The target is cingulin from Streptococcus, or possibly a single domain of it, and the binder is a 63-residue minibinder. No structure or outcome here was measured: a computer model predicted every pose and judged every change, so whether any of these designs really binds is unknown.

Target sequence: MGKLDSNEDKLSNSKRDLEKLEDDYHHKTMAISNKFFELEDKRTEFETMLQETYEATSYNLRQDENINEESFMTMNHIIDAFQSDFDTEYTKEKRRLTALEEETNQKYSKKRQLLEEKIDHLMSERRDYGNPW

Starting binder sequence: MSDEEADSFIDRLLDLAEEGKKGKGALSPEFRELLREAKEEAPPDATPAEIITKAVLSKADSS

Modelled complex:
């Protein structure tokens, strides 16, 4: 196989690899974006459920004729503890997703740069070999 | 929200408290025990509010 034919095969394969890299990157970034939306949806759901729980529990306690301030303080402690534990886990997951996104972008940028440099080199070689014009 | 999601919510919160056993979770062992007992005694379809109400009232009755 001649140098021009081998060069054209490498160019075709490299352009196909670049297309595949773009598709893989779009798939990964969409998956990460979906996880960010899912996390924010869970946060909204948690905040809504916790507020509704607080209001319903407060109502139930006020219906008890022997209820006192200590009972409301116990409820508040439980609610605050749940909020605190959720905020901790939310922050951890948000940081994990952010790191994953940064890693995905960095790997893509490096792979794309290497492929573009390979294509540019092969295009330069093709000009030297195949076009007397 | 479904009853199944409400049950999962309480279980997830109790699991978070268990993971923080050595000073990491904000919920005290006393309150974790009260909530666990209230959930065990509650009907399968009890809301989180009903479970917490039961736990708070159970603590008051221990006097």
């Amino acid at each position: 196989m001649g140098k021009l034919d081998s060069n054209e095969d490498k160019l075709s394969n490299s352009k196909r690899d670049l297309e595949k890299l773009e598709d893989d990157y779009h798939h990964k970034t969409m998956a990460i974006s979906n996880k960010f939306f899912e996390l924010e949806d869970k946060r909204t759901e948690f905040e809504t459920m916790l507020q509704e729980t607080y209001e319903a529990t407060s109502y139930n306690l006020r219906q008890d004729e022997n209820i006192n301030e200590e009972s409301f303080m116990t409820m508040n402690h439980i609610i605050d503890a749940f909020q605190s534990d959720f905020d901790t886990e939310y922050t951890k997951e948000k940081r994990r997703l952010t790191a994953l996104e940064e890693e995905t972008n960095q790997k893509y940028s490096k792979k794309r740069q290497l492929l573009e440099e390979k294509i540019d080199h092969l295009m330069s070689e093709r000009r030297d070999y195949g076009n007397p014009w | 929200m479904s009853d199944e999601e409400a049950d999962s919510f309480i279980d997830r919160l109790l699991d978070l408290a268990e993971e923080g056993k050595k000073g990491k979770g904000a919920l005290s062992p006393e309150f974790r025990e009260l909530l666990r007992e209230a959930k065990e005694e509650a009907p399968p379809d009890a809301t989180p509010a009903e479970i917490i109400t039961k736990a708070v009232l159970s603590k008051a009755d221990s006097s």

In its predicted pose, the starting design laid three helices against helical parts of the target. Helix 1 placed Phe9 on the target's Phe46 and Met49, and Leu13 on its Phe82. In the loop that follows, Ala26 and Leu27 covered the target's Ala81, and the backbone of Ala26 hydrogen-bonded to Asp85. Phe31 and Leu35 on helix 2 met Thr74, His77, Ile78 and Phe82. Helix 3 ran past Thr53, Ala56, Thr57, Asn60 and Leu61, with Val56 also reaching Ser71, Thr74 and Met75. Two binder glutamates, Glu5 and Glu19, sat near target glutamates of the same charge, Glu45 and Glu89. This design was the first reference.

The first variant carried two mutations, Leu35 to Arg on helix 2 and Thr53 to Tyr on helix 3. Leu35 had rested on the target's Phe82, while Thr53 hydrogen-bonded to Asn60. The variant scored far below the reference, which stayed in place. The model could not settle on a pose, so the new contacts are unknown. A charge facing Phe82 and extra bulk beside Asn60 are both plausible causes, and the pair cannot be separated.

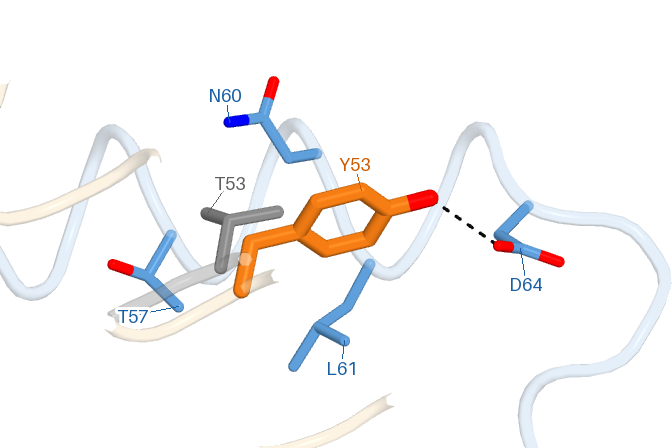
Thr53 to Tyr near the target's Thr57, Asn60, Leu61 and Asp64, with the old side chain gray, the new one orange and target residues blue. Here and below, any dashes link polar atoms that lie close in one sampled model; the discussion ignores those that don't recur across predictions.

Next came three mutations on helix 1: Phe9 to Glu, Leu13 to Phe and Ala17 to His. Phe9 had covered Phe46 and Met49, Leu13 had touched Phe82, and Ala17 had only grazed Asp85. The modelled interaction got weaker, and the reference was kept. Phe13 gained contacts with Phe46, Met49 and Leu50, but Glu9 now sat close to the target's Glu45. That like-charge pairing probably hurt, although three changes were made at once.

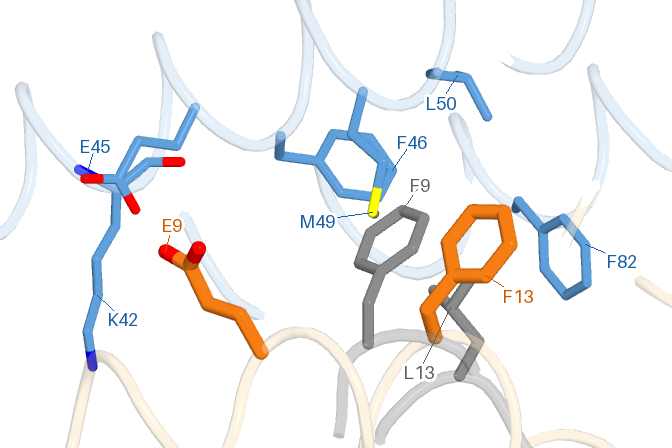
Phe9 to Glu and Leu13 to Phe, beside the target's Glu45, Phe46, Met49 and Phe82.

Another variant combined Leu13 to Arg, Leu27 to Thr and Ala49 to Ser. In the reference, Leu13 met Phe82, Leu27 covered Ile78, Ala81 and Phe82, and Ala49 fitted against Thr53 and Ala56. The result fell far below the reference, which did not change, and the predicted pose was too uncertain to read. All three mutations added polarity where the binder had met largely greasy surface, which may be why.

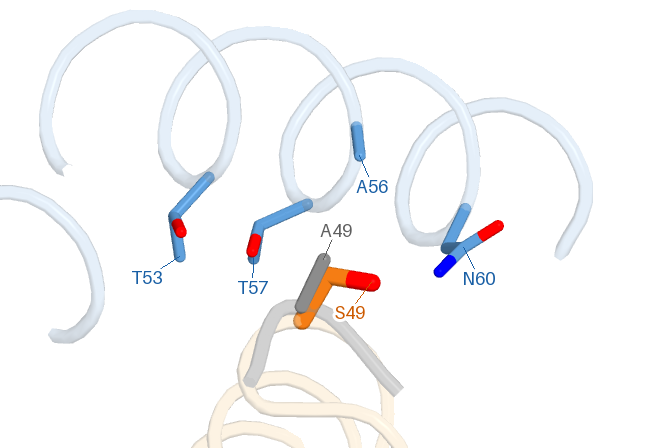
Ala49 to Ser on helix 3, near the target's Thr53, Ala56, Thr57 and Asn60.

The following variant changed Gly25, in the loop, to Ser and Ala60, near the end of helix 3, to Gln. Both original residues were marginal, Gly25 brushing Asp85 and Ala60 brushing Ser71. This one scored above the reference and replaced it, so Ser25 and Gln60 were carried forward. Ser25 now hydrogen-bonded to Asp85, while Gln60 bonded to Ser71 and to the backbone of Asn66. Polar side chains probably suit these polar edges, though the two gains cannot be divided.

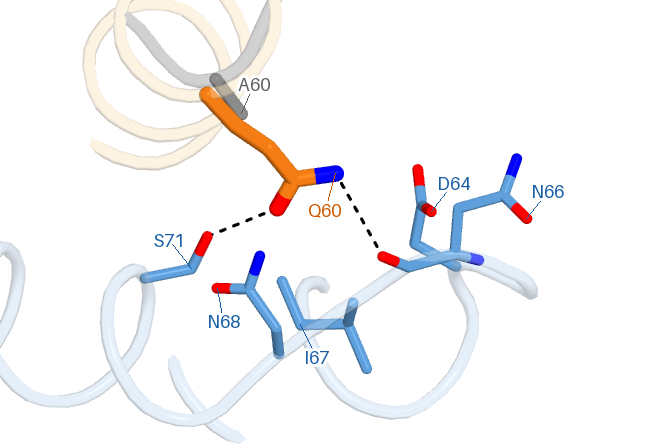
Ala60 to Gln, near the target's Asn66 and Ser71.

Phe9 to Met and Ile10 to Gly were then tried together on helix 1. Phe9 was touching Phe46, Met49 and Leu50, and Ile10 was touching Phe82. The score came out about level with the reference, which was retained. Met9 still covered Phe46 and Met49, whereas Gly10 lost Phe82. Elsewhere, Lys59 formed a salt bridge with the target's Glu70, which may have offset some of the loss.

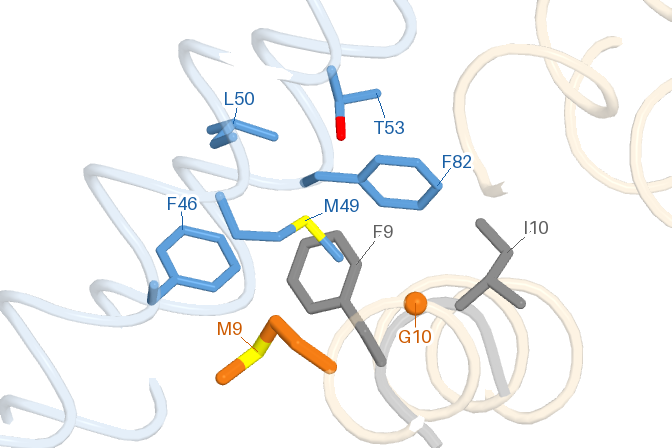
Phe9 to Met and Ile10 to Gly, facing the target's Phe46, Met49 and Phe82.

Ala17 to Leu was paired with Gln60 to Pro. Ala17 had little to do beyond a light touch on Asp85, but Gln60 was making its hydrogen bonds to Ser71 and the Asn66 backbone. The variant scored below the reference, so neither change was kept. Neither new side chain held a steady contact with the target. Proline cannot replace glutamine's side-chain hydrogen bonds, a likely part of the loss.

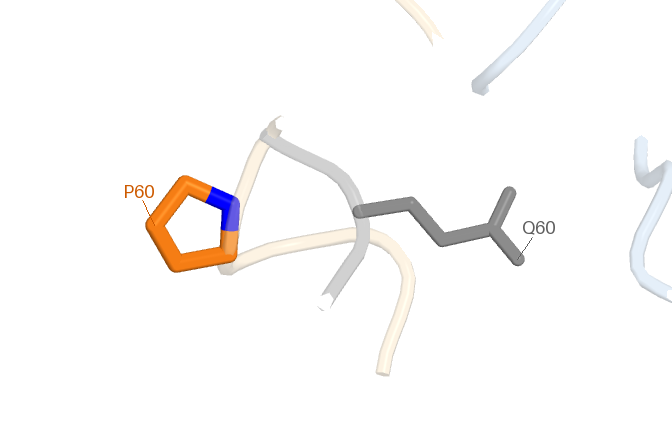
Gln60 to Pro, with the old binder laid onto the new pose and no target residue close enough to be drawn.

Three mutations followed on three helices: Phe9 to Ile, Phe31 to Gln and Ala49 to Thr. Phe9 still touched Phe46, Met49 and Leu50; Phe31 lay on Thr74, His77 and Ile78; Ala49 met Ala56 and Thr57. Again the modelled interaction weakened, and the reference stood. Ile9 kept Phe46 and Met49, but Gln31 retained only Ile78 and Thr49 only Ala56. Losing the aromatic ring at position 31 is one plausible cause among the three changes.

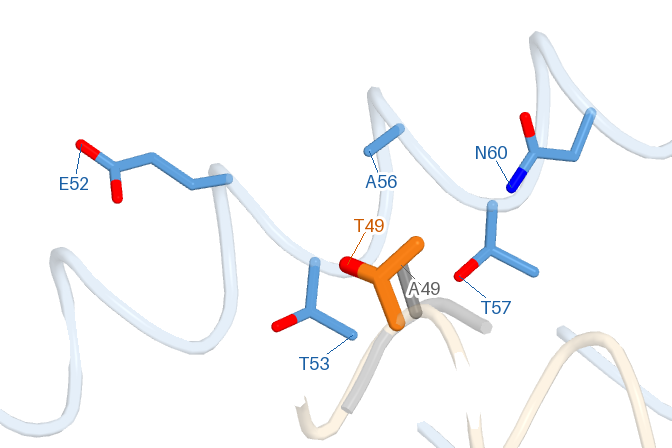
Ala49 to Thr, near the target's Thr53, Ala56 and Thr57.

The next combination was Leu13 to Pro, Ala26 to Ser and Thr53 to Ser. Leu13 was touching Phe46 and Phe82, Ala26 sat on Ala81 with its backbone bonded to Asp85, and Thr53 bonded to Asn60. There was little to choose between variant and reference, and the reference was kept. Pro13 held Phe82, Ser26 added side-chain hydrogen bonds to Ser84 and Asp85, and Ser53 kept the bond to Asn60. The preserved contacts probably explain the near tie.

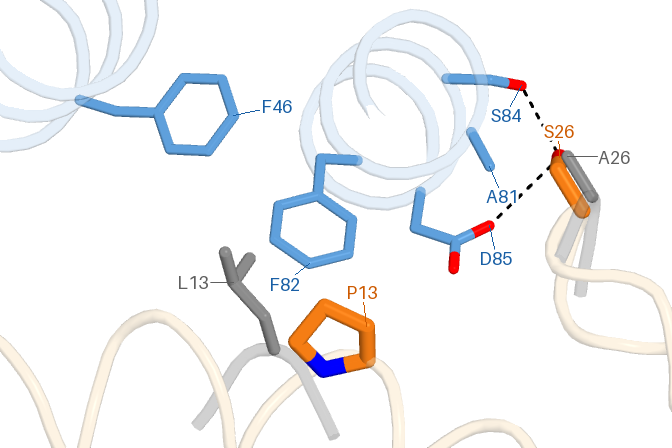
Leu13 to Pro and Ala26 to Ser, near the target's Phe46, Phe82, Ser84 and Asp85.

Leu16 to Tyr, Leu35 to Phe and Leu57 to Arg made up another variant. Their starting contacts were with Glu89, Phe82, and the pair Leu61 and Asp64, respectively. It scored below the reference and was dropped. Tyr16 and Phe35 kept their contacts, and Arg57 formed a salt bridge with Asp64 but gave up Leu61. Trading that greasy contact for a charged one may not have paid, though the contacts leave the cause open.

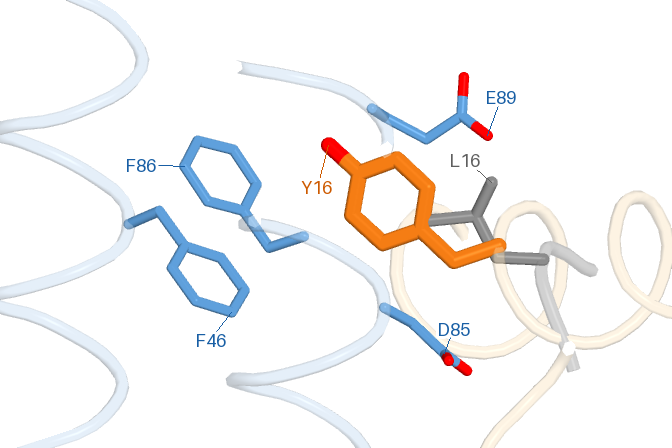
Leu16 to Tyr on helix 1, near the target's Asp85, Phe86 and Glu89.

Glu5 to Arg, Leu13 to Val and Val56 to Phe came next. Glu5 was near the like-charged Glu45, Leu13 touched Phe46 and Phe82, and Val56 nestled among Leu61, Ser71, Thr74 and Met75. The outcome was far below the reference, which remained. With no dependable pose, the contacts cannot assign blame; the larger Phe56 may have crowded its surroundings.

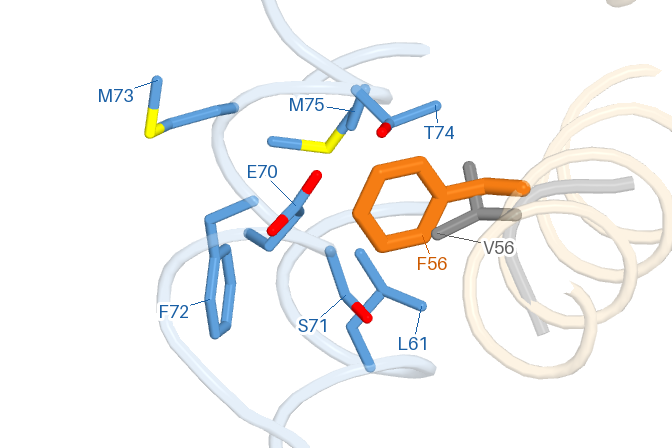
Val56 to Phe, laid onto the earlier design's pose near the target's Leu61, Ser71, Thr74 and Met75.

Position 56 changed again, this time Val to Gln, alongside Phe9 to Trp. The same four target residues surrounded Val56, and Phe9 covered Phe46, Met49 and Leu50. The variant scored far below the reference and was discarded, its placement unresolved. A polar side chain at 56 and a bulkier one at 9 are both suspects.

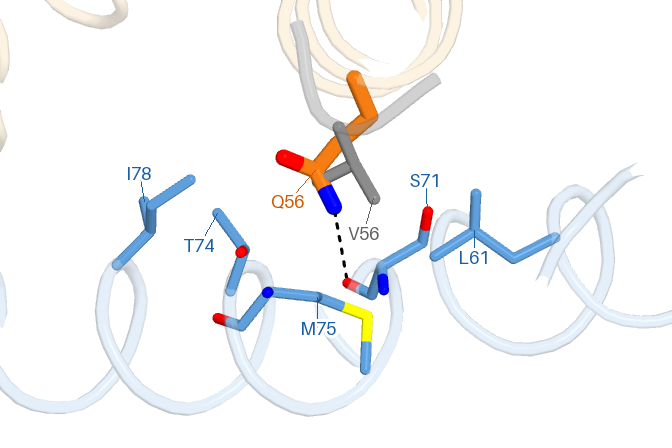
Val56 to Gln, near the target's Leu61, Ser71, Thr74 and Met75.

Leu13 to Tyr, Ala49 to Val and Ile52 to Ala were then combined. Leu13 met Phe46 and Phe82, Ala49 met Ala56 and Thr57, and Ile52 met Thr57 and Ile78. The predicted interaction became much weaker, the reference held, and no reliable pose emerged. Added bulk at 49 or lost bulk at 52 could be responsible.

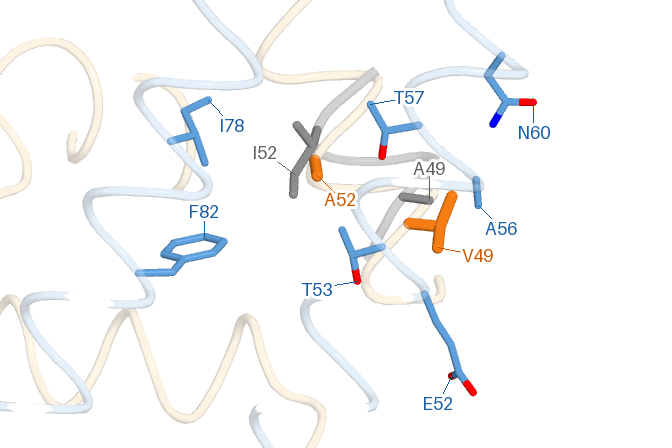
Ala49 to Val and Ile52 to Ala, near the target's Thr53, Ala56, Thr57 and Ile78.

Another helix 1 and helix 3 combination held Asp11 to Asn, Leu13 to Gln and Ile52 to Val. Asp11 had no steady contact, while Leu13 and Ile52 had the contacts just described. This variant scored above the reference and took its place, carrying Asn11, Gln13 and Val52 forward. Gln13 stayed on Phe82 and hydrogen-bonded to its backbone, and Val52 kept both Thr57 and Ile78. Gln13 probably succeeded by pairing contact with a polar bond, but the three effects were not separated.

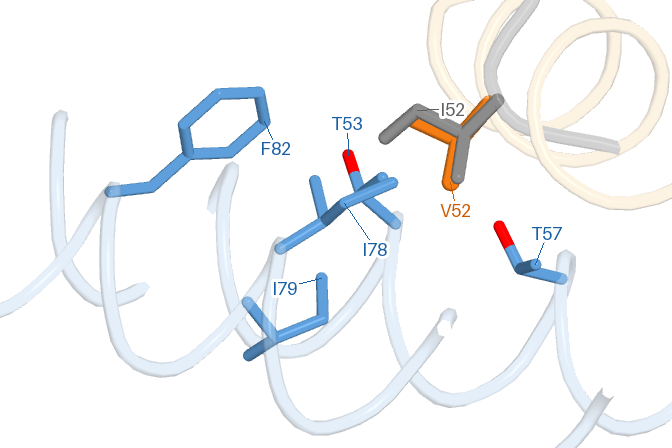
Ile52 to Val, near the target's Thr57 and Ile78.

Ile10 to Phe and Ala26 to Ser followed. Ile10 lay on Phe82; Ala26 touched Ala81 and used its backbone to bond Asp85. The score dropped below the reference, which was unchanged. Phe10 kept Phe82, and Ser26 gained bonds to Ser84 and Asp85, but Phe9 lost Met49 and Leu50. Phe10 may have displaced its bulky neighbor.

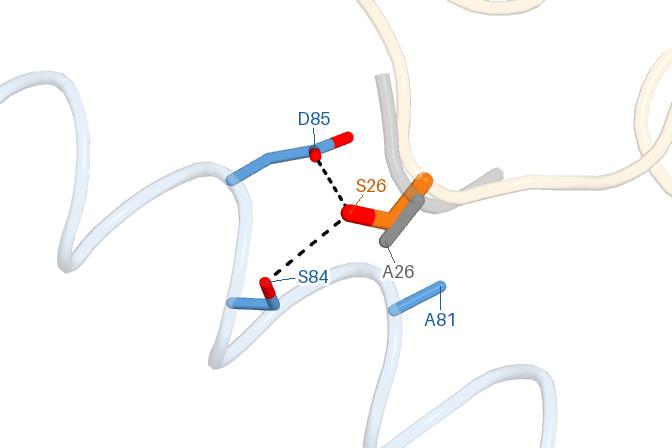
Ala26 to Ser in the loop, near the target's Ala81, Ser84 and Asp85.

Ile10 to Phe returned with Glu5 to Arg and Phe9 to Ile. Glu5 was grazing Met49, Phe9 touched Phe46, Met49, Leu50 and Phe82, and Ile10 touched Phe82. The modelled interaction got stronger, and Arg5, Ile9 and Phe10 joined the reference. Arg5 formed a salt bridge with Glu45, Ile9 covered Glu45, Phe46 and Met49, and Phe10 reached Met49 and Phe82. Opposite charges at Arg5 and Glu45 likely helped, though no variant isolated that change.

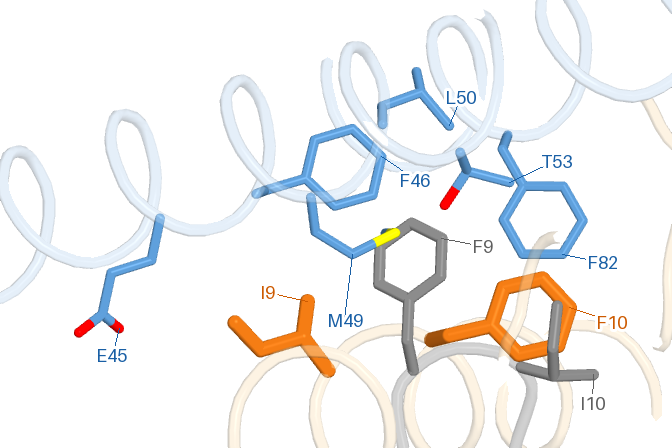
Phe9 to Ile and Ile10 to Phe, near the target's Glu45, Phe46, Met49 and Phe82.

Ser25 to Glu, Phe31 to Tyr and Leu57 to Asp were next. Ser25 bonded to Asp85, Phe31 covered Thr74, His77 and Ile78, and Leu57 touched Leu61. The variant landed far below the reference and was not kept. Glu25 lost its contact, Tyr31 kept only His77, and Asp57 sat near the like-charged Asp64. New negative charge beside target aspartates is a reasonable explanation.

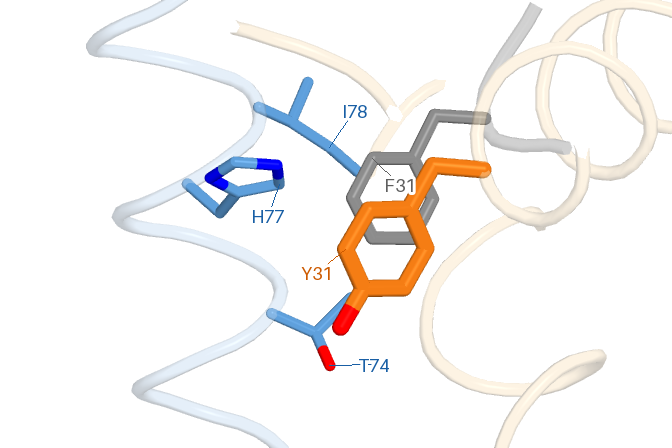
Phe31 to Tyr on helix 2, near the target's Thr74, His77 and Ile78.

Ala6 to Val was tested with Leu27 to Val. Ala6 barely met Met49, while Leu27 covered Ala81 and Phe82. The pair scored below the reference and went no further. Val6 made firmer contact with Met49 and Val27 kept both partners, but Gln13 lost Phe82. The contacts do not clearly explain the drop.

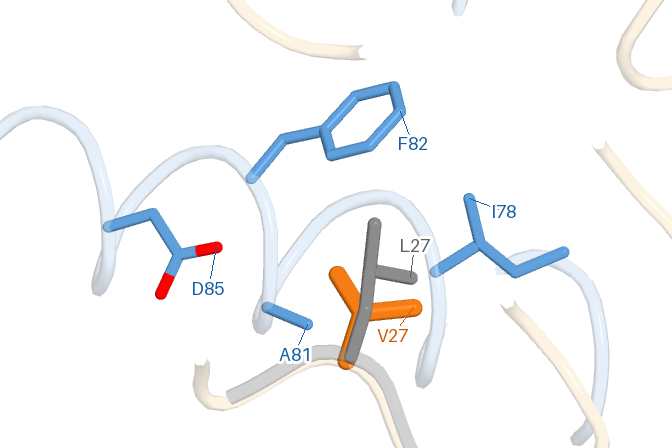
Leu27 to Val in the loop, near the target's Ala81 and Phe82.

The last variant joined Phe10 to Tyr with Ala49 to Val. Phe10 was on Met49 and Phe82, and Ala49 on Thr53 and Ala56. It scored far below the reference, again without a trustworthy pose. Extra size at 49 may be poorly tolerated, but Tyr10 could also have contributed.

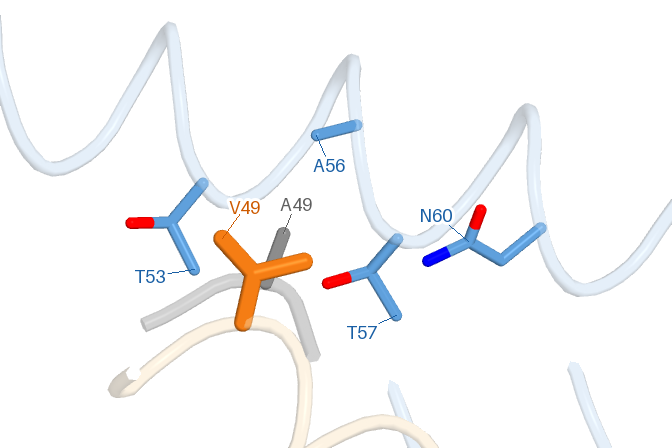
Ala49 to Val, near the target's Thr53, Ala56 and Thr57.

The best design was therefore the one that gained Arg5, Ile9 and Phe10 on top of Asn11, Gln13, Ser25, Val52 and Gln60. Its predicted score was far above that of the starting design.

Final binder sequence: MSDERADSIFNRQLDLAEEGKKGKSALSPEFRELLREAKEEAPPDATPAEIVTKAVLSKQDSS

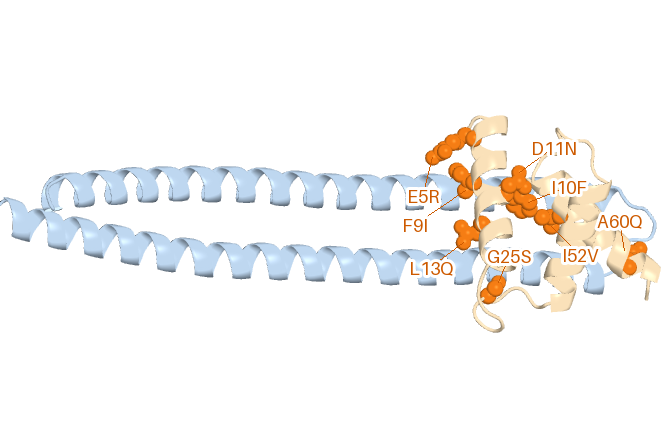
The whole final complex, with the target pale blue, the binder pale orange and the side chains that differ from the start shown as orange spheres.

The predictions favor a binder that covers the target's greasy patches and places polar groups at their edges. On helix 1, positions 9 and 10 want uncharged, greasy side chains against Phe46, Met49 and Phe82, and the pair Ile9 and Phe10 fared best. Position 13 accepted Gln, while every variant with Arg, Phe, Val or Tyr there lost ground, always in company. Arg5 suits Glu45 on charge, yet it also appeared in a failed combination.

In the loop, Ser25 suits Asp85 and Leu27 is worth keeping. On helix 2, the predictions favor Phe31 and Leu35. On helix 3, they favor small Ala49, a mid-sized greasy residue at 52, a small hydroxyl residue at 53, Val56, Leu57 and a hydrogen-bonding Gln60. What to avoid is negative charge near Glu45, Asp64 or Asp85, added size or polarity at 49, and any swap at 56 for Phe or Gln. Since every variant changed several residues at once, these are leanings, not proven rules for single positions.